Student: Which surface of the target, an antibiotic biosynthesis monooxygenase from the Terrabacteria group, does this nanobody cover? These are the two chains.
Target: MFVHMSIHHPKPGKSEDLIASMHRFGSALEGAAGLREVHTLKDSRTGKLIGLAIWESEEAFRAGVSAARSAVENDPLEDWEEASEGFWLSKV
Starting design: EVQLVESGGGLVQAGGSLRLSCAASGFTFPIEAMYWYRQAPGKEREWVAAITLDGNTYYADSVKGRFTISRDNSKNTVYLQMNSLKPEDTAVYYCNVELIRGVRWPKWYWGQGTQVTVSS

Predicted starting complex, target first:
Amino acid sequence: MFVHMSIHHPKPGKSEDLIASMHRFGSALEGAAGLREVHTLKDSRTGKLIGLAIWESEEAFRAGVSAARSAVENDPLEDWEEASEGFWLSKV
Amino acid sequence: EVQLVESGGGLVQAGGSLRLSCAASGFTFPIEAMYWYRQAPGKEREWVAAITLDGNTYYADSVKGRFTISRDNSKNTVYLQMNSLKPEDTAVYYCNVELIRGVRWPKWYWGQGTQVTVSS
Repeated sequence: MFVHMSIHHPKPGKSEDLIASMHRFGSALEGAAGLREVHTLKDSRTGKLIGLAIWESEEAFRAGVSAARSAVENDPLEDWEEASEGFWLSKV
Repeated sequence: EVQLVESGGGLVQAGGSLRLSCAASGFTFPIEAMYWYRQAPGKEREWVAAITLDGNTYYADSVKGRFTISRDNSKNTVYLQMNSLKPEDTAVYYCNVELIRGVRWPKWYWGQGTQVTVSS
């Protein structure tokens, strides 16, 4: 199991634009070989947005992520979020 | 601002070899992964290979055993050694990078790429 996670810090008033971008990313991953789950989540206490994708393997992730990156490549994320962080996670 | 410059493309006979390079600059965090993609005329861009910060490598089935990805972290440069080239490898080759943090969902930095043409 390999998990790709991202944490996004939306700018004031930009959460809906950022969510829409994250949904386009997740929709572009659907049907990818080895994808198990993809979710856009919100931390109810802080308003941070979390992208979560669960894969059978890291190889599946590395092969499959390009379609999703292409789906959002023209999104002006600098206008919608203050920061983001990426996590590349293995089960322990 | 992240900038990516691909080089090393050219014209080569089937069965020949080429080595591509991509120099990355303008980033403030370490590069987690470096990727090669290619786009043939009339086709969608496709993933070719990836290398992670800890040195793990991944390849598309169509290039396994023929292409080797490597990176030089001191130069922030990724390489693609392409051996046993076939006409179907003809494409513009692009690199991409993913940073450990401060990564925004990507603004793809597509430079000119580097043309690889394999003649039969």

Tutor: It covers a patch built from helices and strands, with one loop residue, Glu73, at the edge. The patch is strongly charged. The target's Glu58, Glu59, Glu73, Glu78 and Glu85 are acidic, while its Arg62 and Arg69 are basic. Trp88, Phe25 and Leu77 add greasy surface, and Ser84 and Gly86 lie on a strand. Everything here, poses and rankings alike, comes from a structure prediction model; no experiment has tested any of it. Residues are numbered straight along each chain, not by an antibody scheme.

Student: And how does the starting design sit on that patch?

Tutor: In CDR1, binder Glu32 forms a salt bridge with Arg62 and packs against Trp88, and Tyr35 hydrogen-bonds to Arg62. In CDR2, Tyr58 hydrogen-bonds to Glu58 and lies against Glu59 and Arg62. In CDR3, Glu98 pairs with Arg62, Gly102 makes a backbone-to-backbone hydrogen bond with Ser84, and Trp108 packs on Arg69. Framework Lys64 pairs with Glu59. This design is the first incumbent.

Student: Take two CDR3 edits together, N96F and R101Q. The old Asn96 only grazes Arg69, and the old Arg101 only grazes Ser84. What is the predicted consequence for binding?

Tutor: Decline, so the incumbent stays. Phe96 now packs on Arg69, Gln101 lightly meets Glu85, Gly86 and Phe87, and Trp105 gains contact with Glu78 and Glu81. More contact with a lower ranking isn't something the contacts explain, and the two edits can't be separated.

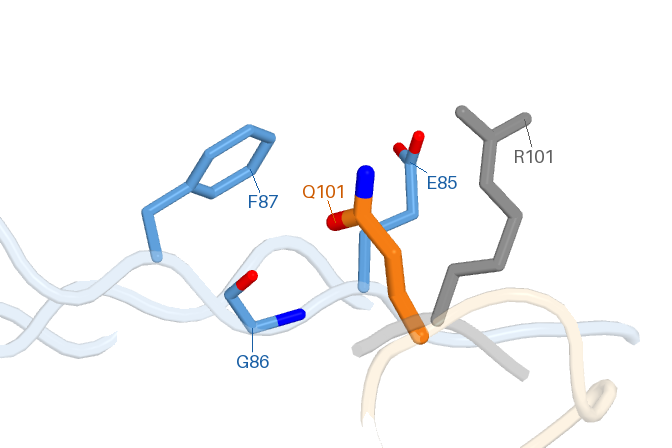
Close-up of R101Q, with the old side chain gray, the new one orange and the target's Glu85, Gly86 and Phe87 blue. Only one of the repeated predictions is pictured each time, with dashes for its possible hydrogen bonds; the text follows the consensus of the predictions, so the two can differ.

Student: Next is R104F in CDR3. Arg104 packs on Leu77 and Glu78. Does the edit make the binder less effective, as predicted?

Tutor: No; it is predicted to be about equally effective, and the incumbent stays. Phe104 packs on the same two residues. Perhaps a greasy ring suits Leu77 about as much as losing a positive charge beside Glu78 costs.

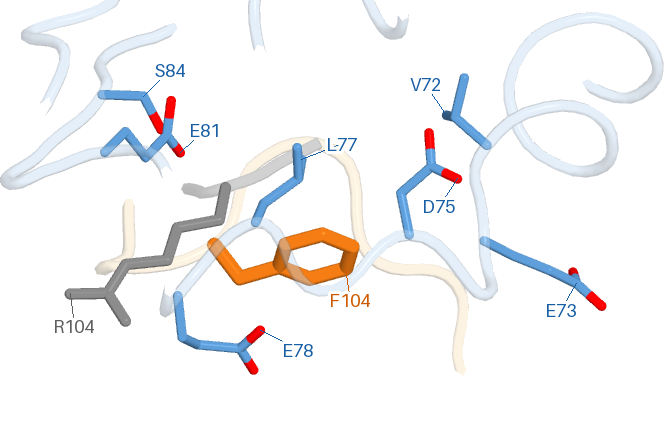
Close-up of R104F near the target's Leu77, Glu78 and Glu81.

Student: Now Y35F in CDR1 with N96G in CDR3. Tyr35 hydrogen-bonds to Arg62 and packs on it; Asn96 grazes Arg69. Up, down or flat?

Tutor: Down, and by a large margin in the predictions, so the incumbent is kept. The model finds no pose it trusts, so there are no new contacts to read. Phenylalanine keeps the ring but lacks the hydroxyl, which may cost the hydrogen bond to Arg62. N96G could share the blame.

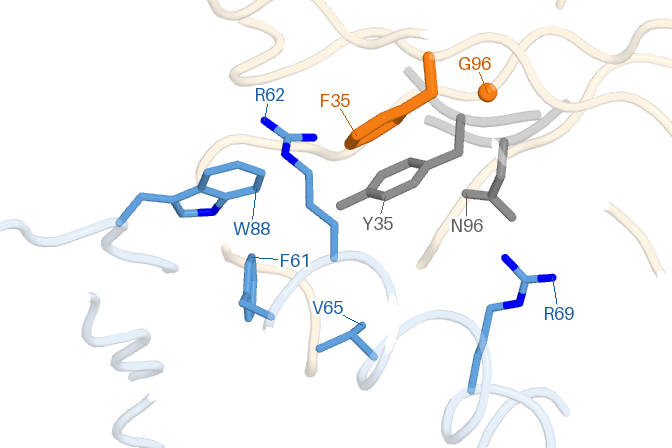
Close-up of Y35F and N96G near the target's Arg62, Arg69 and Trp88.

Student: A33P is a single edit in CDR1, where Ala33 makes slight contact with Arg62. Is this design predicted to be the better binder?

Tutor: No, it is predicted to be far worse, and the incumbent stands. Again no reliable pose emerges. Since Ala33 touches so little, the likelier problem is proline's rigid backbone changing the shape of CDR1, which also carries Glu32 and Tyr35.

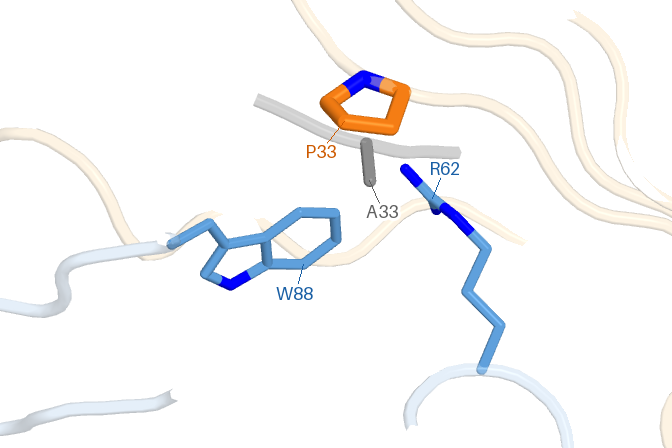
Close-up of A33P near the target's Arg62 and Trp88.

Student: Then A33P again, this time with R104K. Arg104 still packs on Leu77 and Glu78, and Ala33 still brushes Arg62. A verdict on the predicted effect?

Tutor: Decline, and a large one, which leaves the incumbent in place. No dependable pose is returned. Lysine keeps the positive charge at 104, but A33P fares just as badly alone, so this design says little about lysine itself.

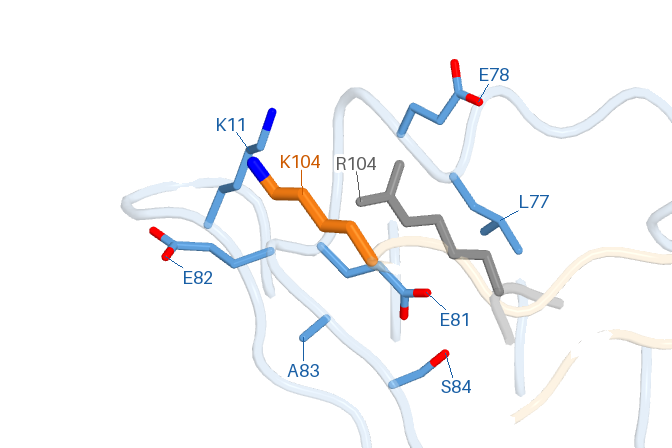
Close-up of R104K, laid onto the earlier design's pose, near the target's Leu77, Glu78 and Glu82.

Student: Two more CDR3 edits arrive together, V103T and K107R. Val103 lightly touches Ser84, and Lys107 lightly touches Glu73. Is the binder predicted to be less effective?

Tutor: No, more effective; this design becomes the incumbent. Arg107 hydrogen-bonds to Ser84 and packs on Glu85, while Thr103 brushes Glu81, Glu82 and Ala83. Elsewhere, Ile100 gains a backbone-to-backbone hydrogen bond with Gly86 and packs on Trp88, Trp108 reaches Phe25, and Glu98 gives up its salt bridge with Arg62. Arginine's positive charge plausibly suits Glu85, but the pair shares the credit.

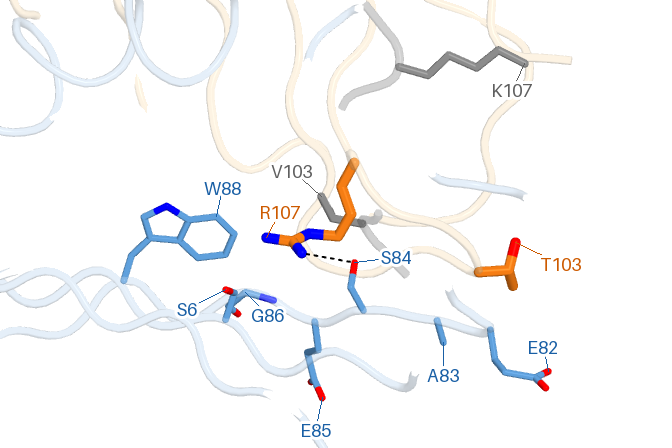
Close-up of K107R and V103T, with the old binder laid onto the new pose, near the target's Ser84, Glu85 and Gly86.

Student: On that new incumbent comes Y58E in CDR2. Tyr58 hydrogen-bonds to Glu58 and packs on Glu58, Glu59 and Arg62. Up, down or flat?

Tutor: Down, far down in the predicted ranking, so the edit is not carried forward. The model offers no credible pose. The likely reason is charge: the edit sets a binder glutamate beside two target glutamates, and the aromatic ring is gone as well.

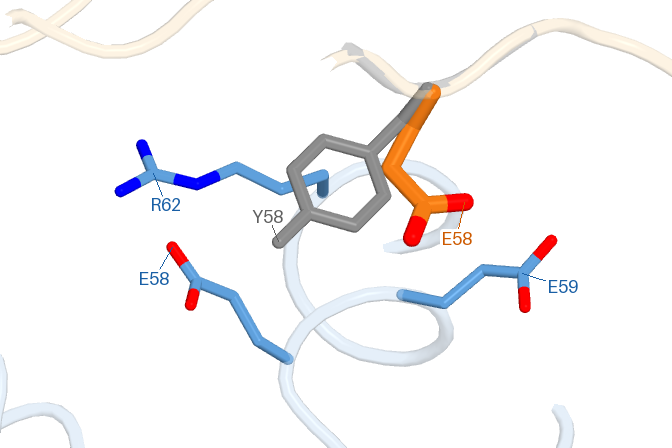
Close-up of Y58E, laid onto the earlier design's pose, near the target's Glu58, Glu59 and Arg62.

Student: Next, E32W and E98W together. Glu32 pairs with Arg62, Glu98 now pairs with Arg69, and both pack on Trp88. Is this predicted to be the better binder?

Tutor: No, it is predicted to be far worse, and the incumbent remains. No pose can be trusted here. Tryptophan might suit Trp88, but two negative charges facing two arginines are lost, which probably matters more.

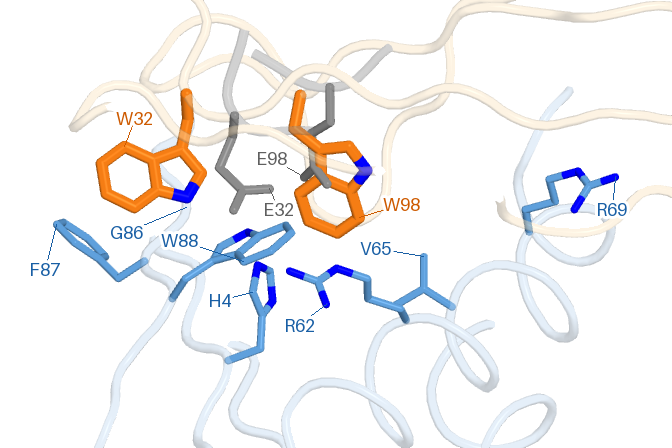
Close-up of E98W and E32W near the target's Arg62, Arg69 and Trp88.

Student: T52Y is a CDR2 edit. Thr52 has only light contact with Glu58 and Arg62. A verdict on its predicted consequence?

Tutor: Decline, again large, and the incumbent holds. The model can't place the variant with confidence. Tyrosine is much bulkier than threonine, so crowding is a reasonable guess, though no contacts are available to confirm it.

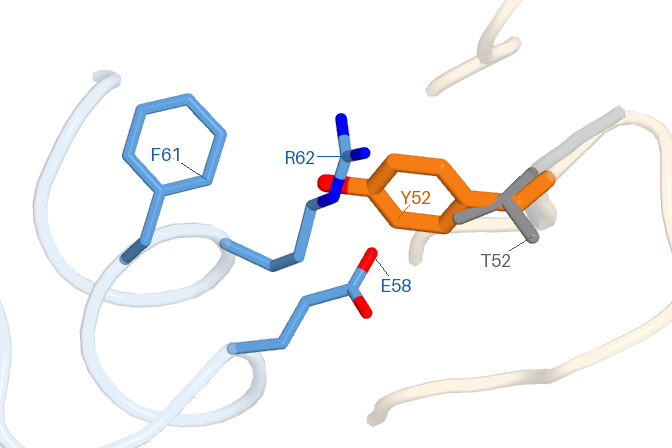
Close-up of T52Y, laid onto the earlier design's pose, near the target's Glu58, Phe61 and Arg62.

Student: I100V trims a CDR3 side chain. Ile100 has its backbone hydrogen bond with Gly86 and packs on Trp88. Is the variant predicted to be less effective?

Tutor: No; about equally effective by prediction, so the incumbent isn't replaced. Val100 keeps both contacts, and Tyr37 gains a hydrogen bond to Arg69. Valine is only slightly smaller and just as greasy, which fits the small effect.

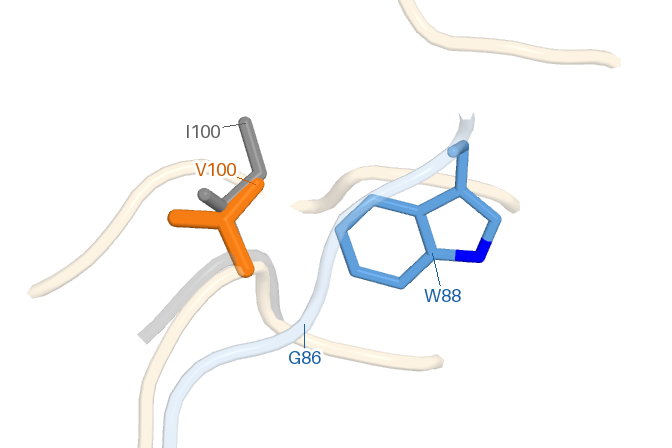
Close-up of I100V near the target's Gly86 and Trp88.

Student: Here is E98W by itself. Glu98 has the salt bridge with Arg69 and packs on Trp88. Up, down or flat?

Tutor: Down, and steeply, in the predictions; the incumbent stays. There is no trustworthy pose. This isolates one half of the earlier pair: E98W is enough for a large predicted loss, even with Glu32 intact. Losing the charge opposite Arg69 is the probable cause.

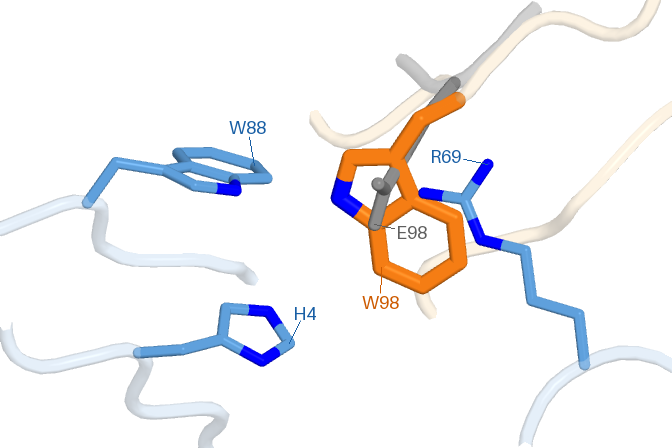
Close-up of E98W, laid onto the earlier design's pose, near the target's Arg69 and Trp88.

Student: Y35D returns to CDR1. In this incumbent, Tyr35 hydrogen-bonds to Arg62 and Arg69 and packs on both, as well as on Val65. Is the edited design predicted to be the better binder?

Tutor: No, it is predicted to be much worse, and the incumbent is unchanged. The model reaches no firm pose. Aspartate's charge could in principle attract the arginines, so the more likely loss is the broad aromatic ring, which a short side chain can't replace.

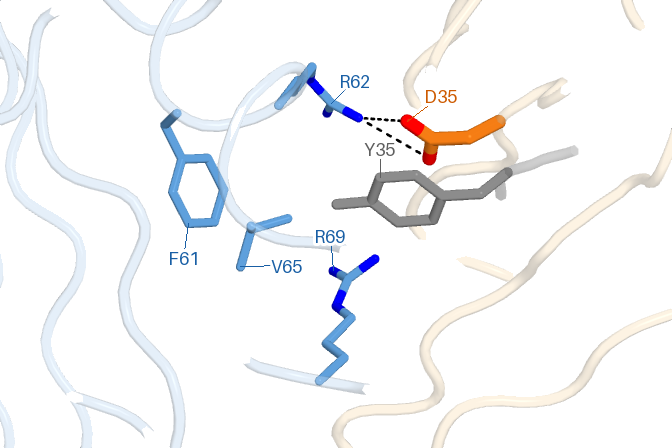
Close-up of Y35D near the target's Arg62, Val65 and Arg69.

Student: Y58D revisits CDR2, with Tyr58 still hydrogen-bonded to Glu58 and packed on Glu58, Glu59 and Arg62. A verdict on predicted binding?

Tutor: Decline, as large a category of loss as with Y58E, so the incumbent stays. No pose is reliable enough to read. Aspartate is shorter than glutamate but carries the same negative charge, so repulsion from Glu58 and Glu59, plus the missing ring, fits both edits.

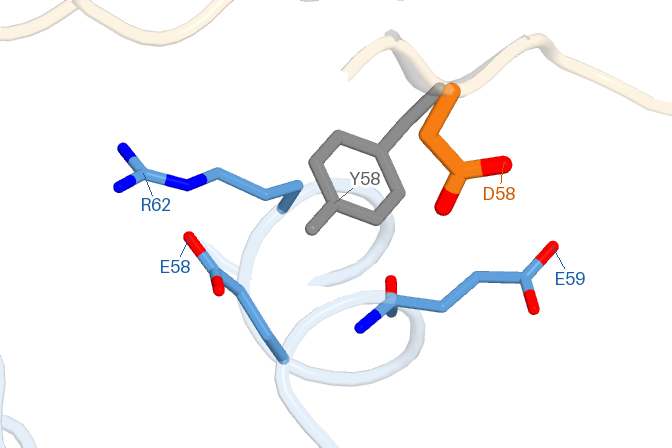
Close-up of Y58D, laid onto the earlier design's pose, near the target's Glu58, Glu59 and Arg62.

Student: N56L is also in CDR2. Asn56 just touches Glu58. Does the edit leave the binder less effective, as predicted?

Tutor: No, more effective, and this design takes over as the incumbent. Leu56 still just touches Glu58, with no other change to point to. The contacts don't explain the gain.

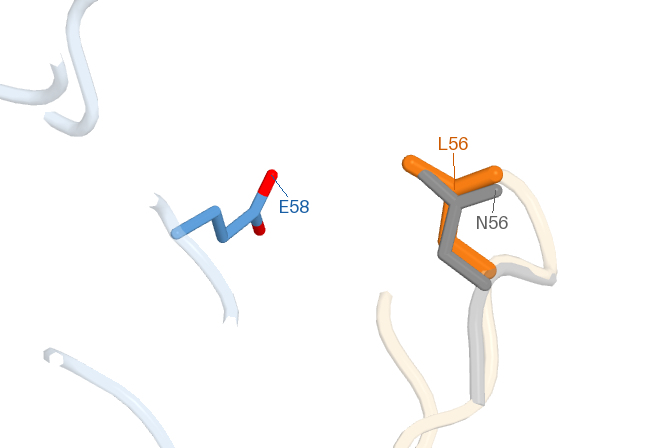
Close-up of N56L near the target's Glu58.

Student: Now L99P with R104F, both in CDR3. Leu99 lightly touches Trp88; Arg104 now only brushes Glu78 and Glu82. Up, down or flat?

Tutor: Down in the predictions, and the incumbent is retained. The binder shifts on the target. Pro99 still brushes Trp88 and Phe104 packs on Glu78, while Glu98 gains a salt bridge with Arg62. But Arg45 loses its salt bridge with Glu73, Ile100 its backbone bond with Gly86, and Arg107 its hydrogen bond to Ser84. Those lost polar contacts may account for the drop, though not for which edit causes it.

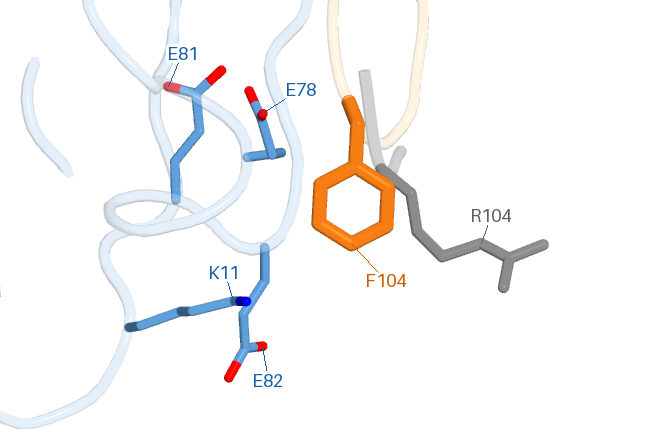
Close-up of R104F near the target's Glu78, Glu81 and Glu82.

Student: R104F comes next with L53R, a CDR2 edit. Leu53 has no steady contact with the target, and Arg104 brushes Glu78 and Glu82. Is this predicted to be the better binder?

Tutor: No, predicted worse, so the incumbent stays. Arg53 also finds no steady contact, while Phe104 packs on Leu77 and Glu78. Glu98 gains a salt bridge with Arg62 and Trp105 packs on Phe25, but Glu32 loses a hydrogen bond to Trp88, Arg45 its salt bridge with Glu73, and Arg107 its packing on Ser84. The contacts cut both ways and don't settle the cause.

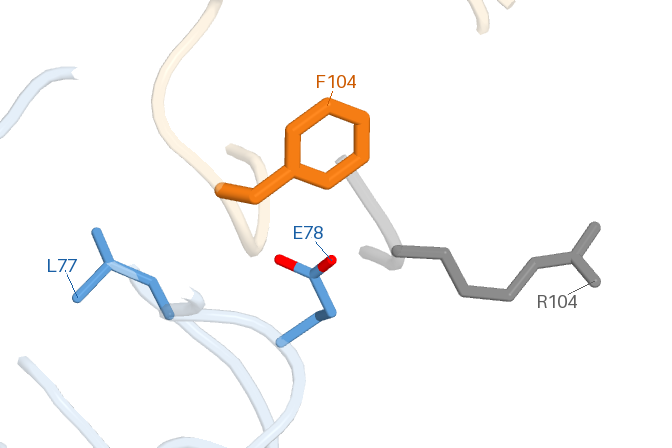
Close-up of R104F, with the old binder laid onto the new pose, near the target's Leu77 and Glu78.

Student: L56G and R104F are next. Leu56 grazes Glu58, and Arg104 brushes Glu78 and Glu82. A verdict on the predicted result?

Tutor: Decline, a large one; the incumbent stands. The model gives no pose worth reading. Glycine removes the whole leucine side chain and makes the loop more flexible, which may hurt, but R104F is present too, so the blame can't be assigned.

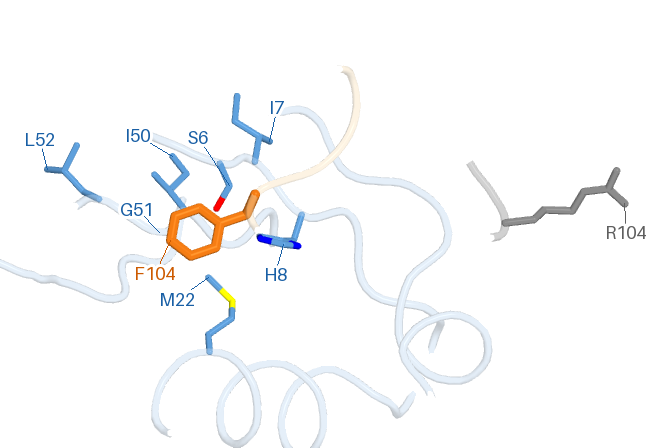
Close-up of R104F, laid onto the earlier design's pose, near the target's His8, Met22 and Ile50.

Student: R104F appears again, with P106G. Pro106 lightly touches Leu77, and Arg104 is as before. Is the binder predicted to be less effective?

Tutor: Yes, less effective, and the incumbent is kept. The pose moves. Phe104 packs on His4, Ser6, Glu85, Gly86 and Trp88, and its backbone hydrogen-bonds to Ser84; Gly106 brushes Val72, Glu73 and Leu77. Meanwhile Ile100 loses Trp88, Arg101 loses Glu85, and Glu32 loses its hydrogen bond to Trp88. Phe104 may be taking over surface that other residues used, but the two edits remain entangled.

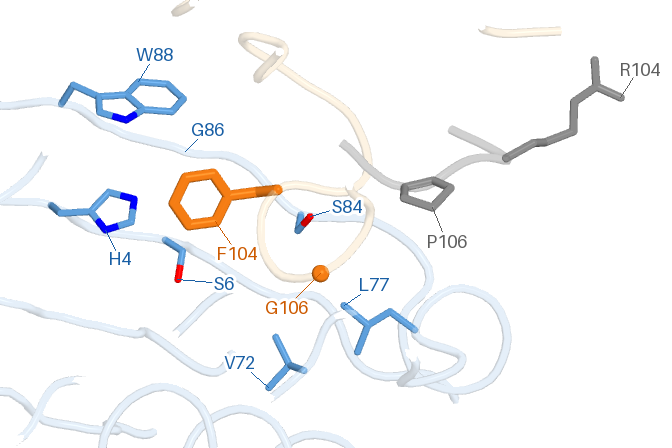
Close-up of R104F and P106G, with the old binder laid onto the new pose, near the target's Ser84, Gly86 and Trp88.

Student: Consider E98S with G102T in CDR3. Glu98 pairs with Arg69 and packs on it and Trp88; Gly102 shares a backbone-to-backbone hydrogen bond with Ser84. Up, down or flat?

Tutor: Down, by a wide predicted margin, so the incumbent is unchanged. No pose earns confidence. Serine is polar but uncharged, so it can't keep the salt bridge with Arg69. G102T may contribute as well.

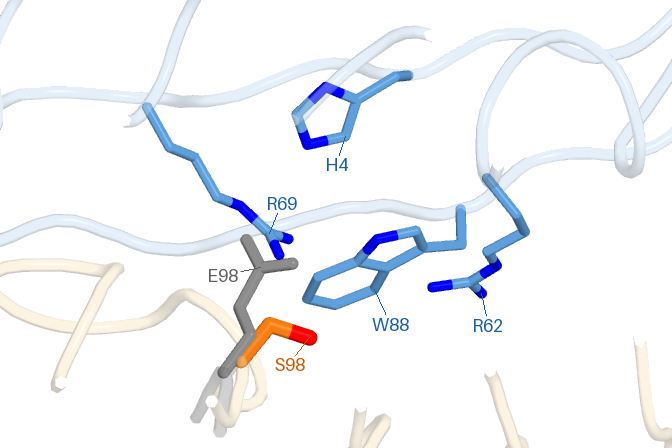
Close-up of E98S, laid onto the earlier design's pose, near the target's Arg69 and Trp88.

Student: Which design does that leave as the overall best?

Tutor: The one carrying V103T, K107R and N56L, predicted to be far better than the start, with moderate confidence in its interface.
Best design: EVQLVESGGGLVQAGGSLRLSCAASGFTFPIEAMYWYRQAPGKEREWVAAITLDGLTYYADSVKGRFTISRDNSKNTVYLQMNSLKPEDTAVYYCNVELIRGTRWPRWYWGQGTQVTVSS

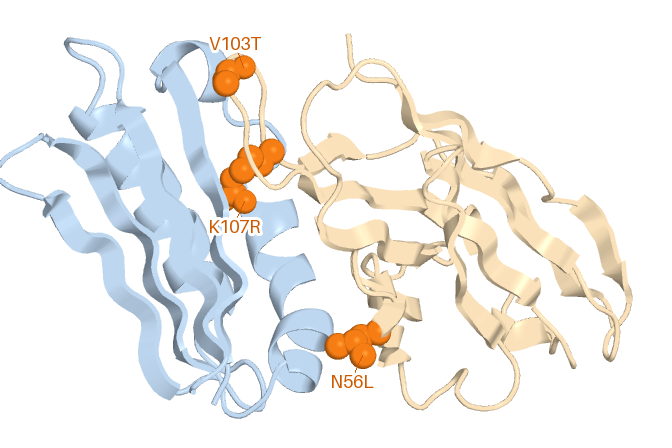
The whole complex, target pale blue and binder pale orange, with the side chains that differ from the start as orange spheres.

Student: So what does this target want from a binder?

Tutor: The predictions favor matching its charges and keeping two tyrosines. Position 58 wants tyrosine beside Glu58 and Glu59; either acid there is predicted to be very costly. Position 35 also favors tyrosine against Arg62 and Arg69: aspartate alone fares far worse, and phenylalanine does too, though only alongside N96G. Position 98 wants an acid facing Arg69, since tryptophan alone is heavily penalized. Glu32 probably plays a similar role toward Arg62, but it is never changed alone.

Student: And the quieter positions?

Tutor: Keep 33 and 52 small: proline at 33 and tyrosine at 52 each bring a large predicted loss. Position 100 accepts isoleucine or valine against Trp88. Leucine is favored over asparagine at 56, for reasons the contacts don't show. Arginine at 107, near Ser84 and Glu85, is favored together with threonine at 103, as a pair. At 104, phenylalanine matches arginine in the starting design, yet each later design containing it ranks lower, always with a companion edit, so arginine is the cautious choice. Gly102's backbone bond with Ser84, Lys64's pairing with Glu59 and Arg45's with Glu73 also look worth preserving, though no edit tests any of them alone. Above all, avoid placing acids near Glu58 and Glu59, or giving up the negative charge that faces Arg69.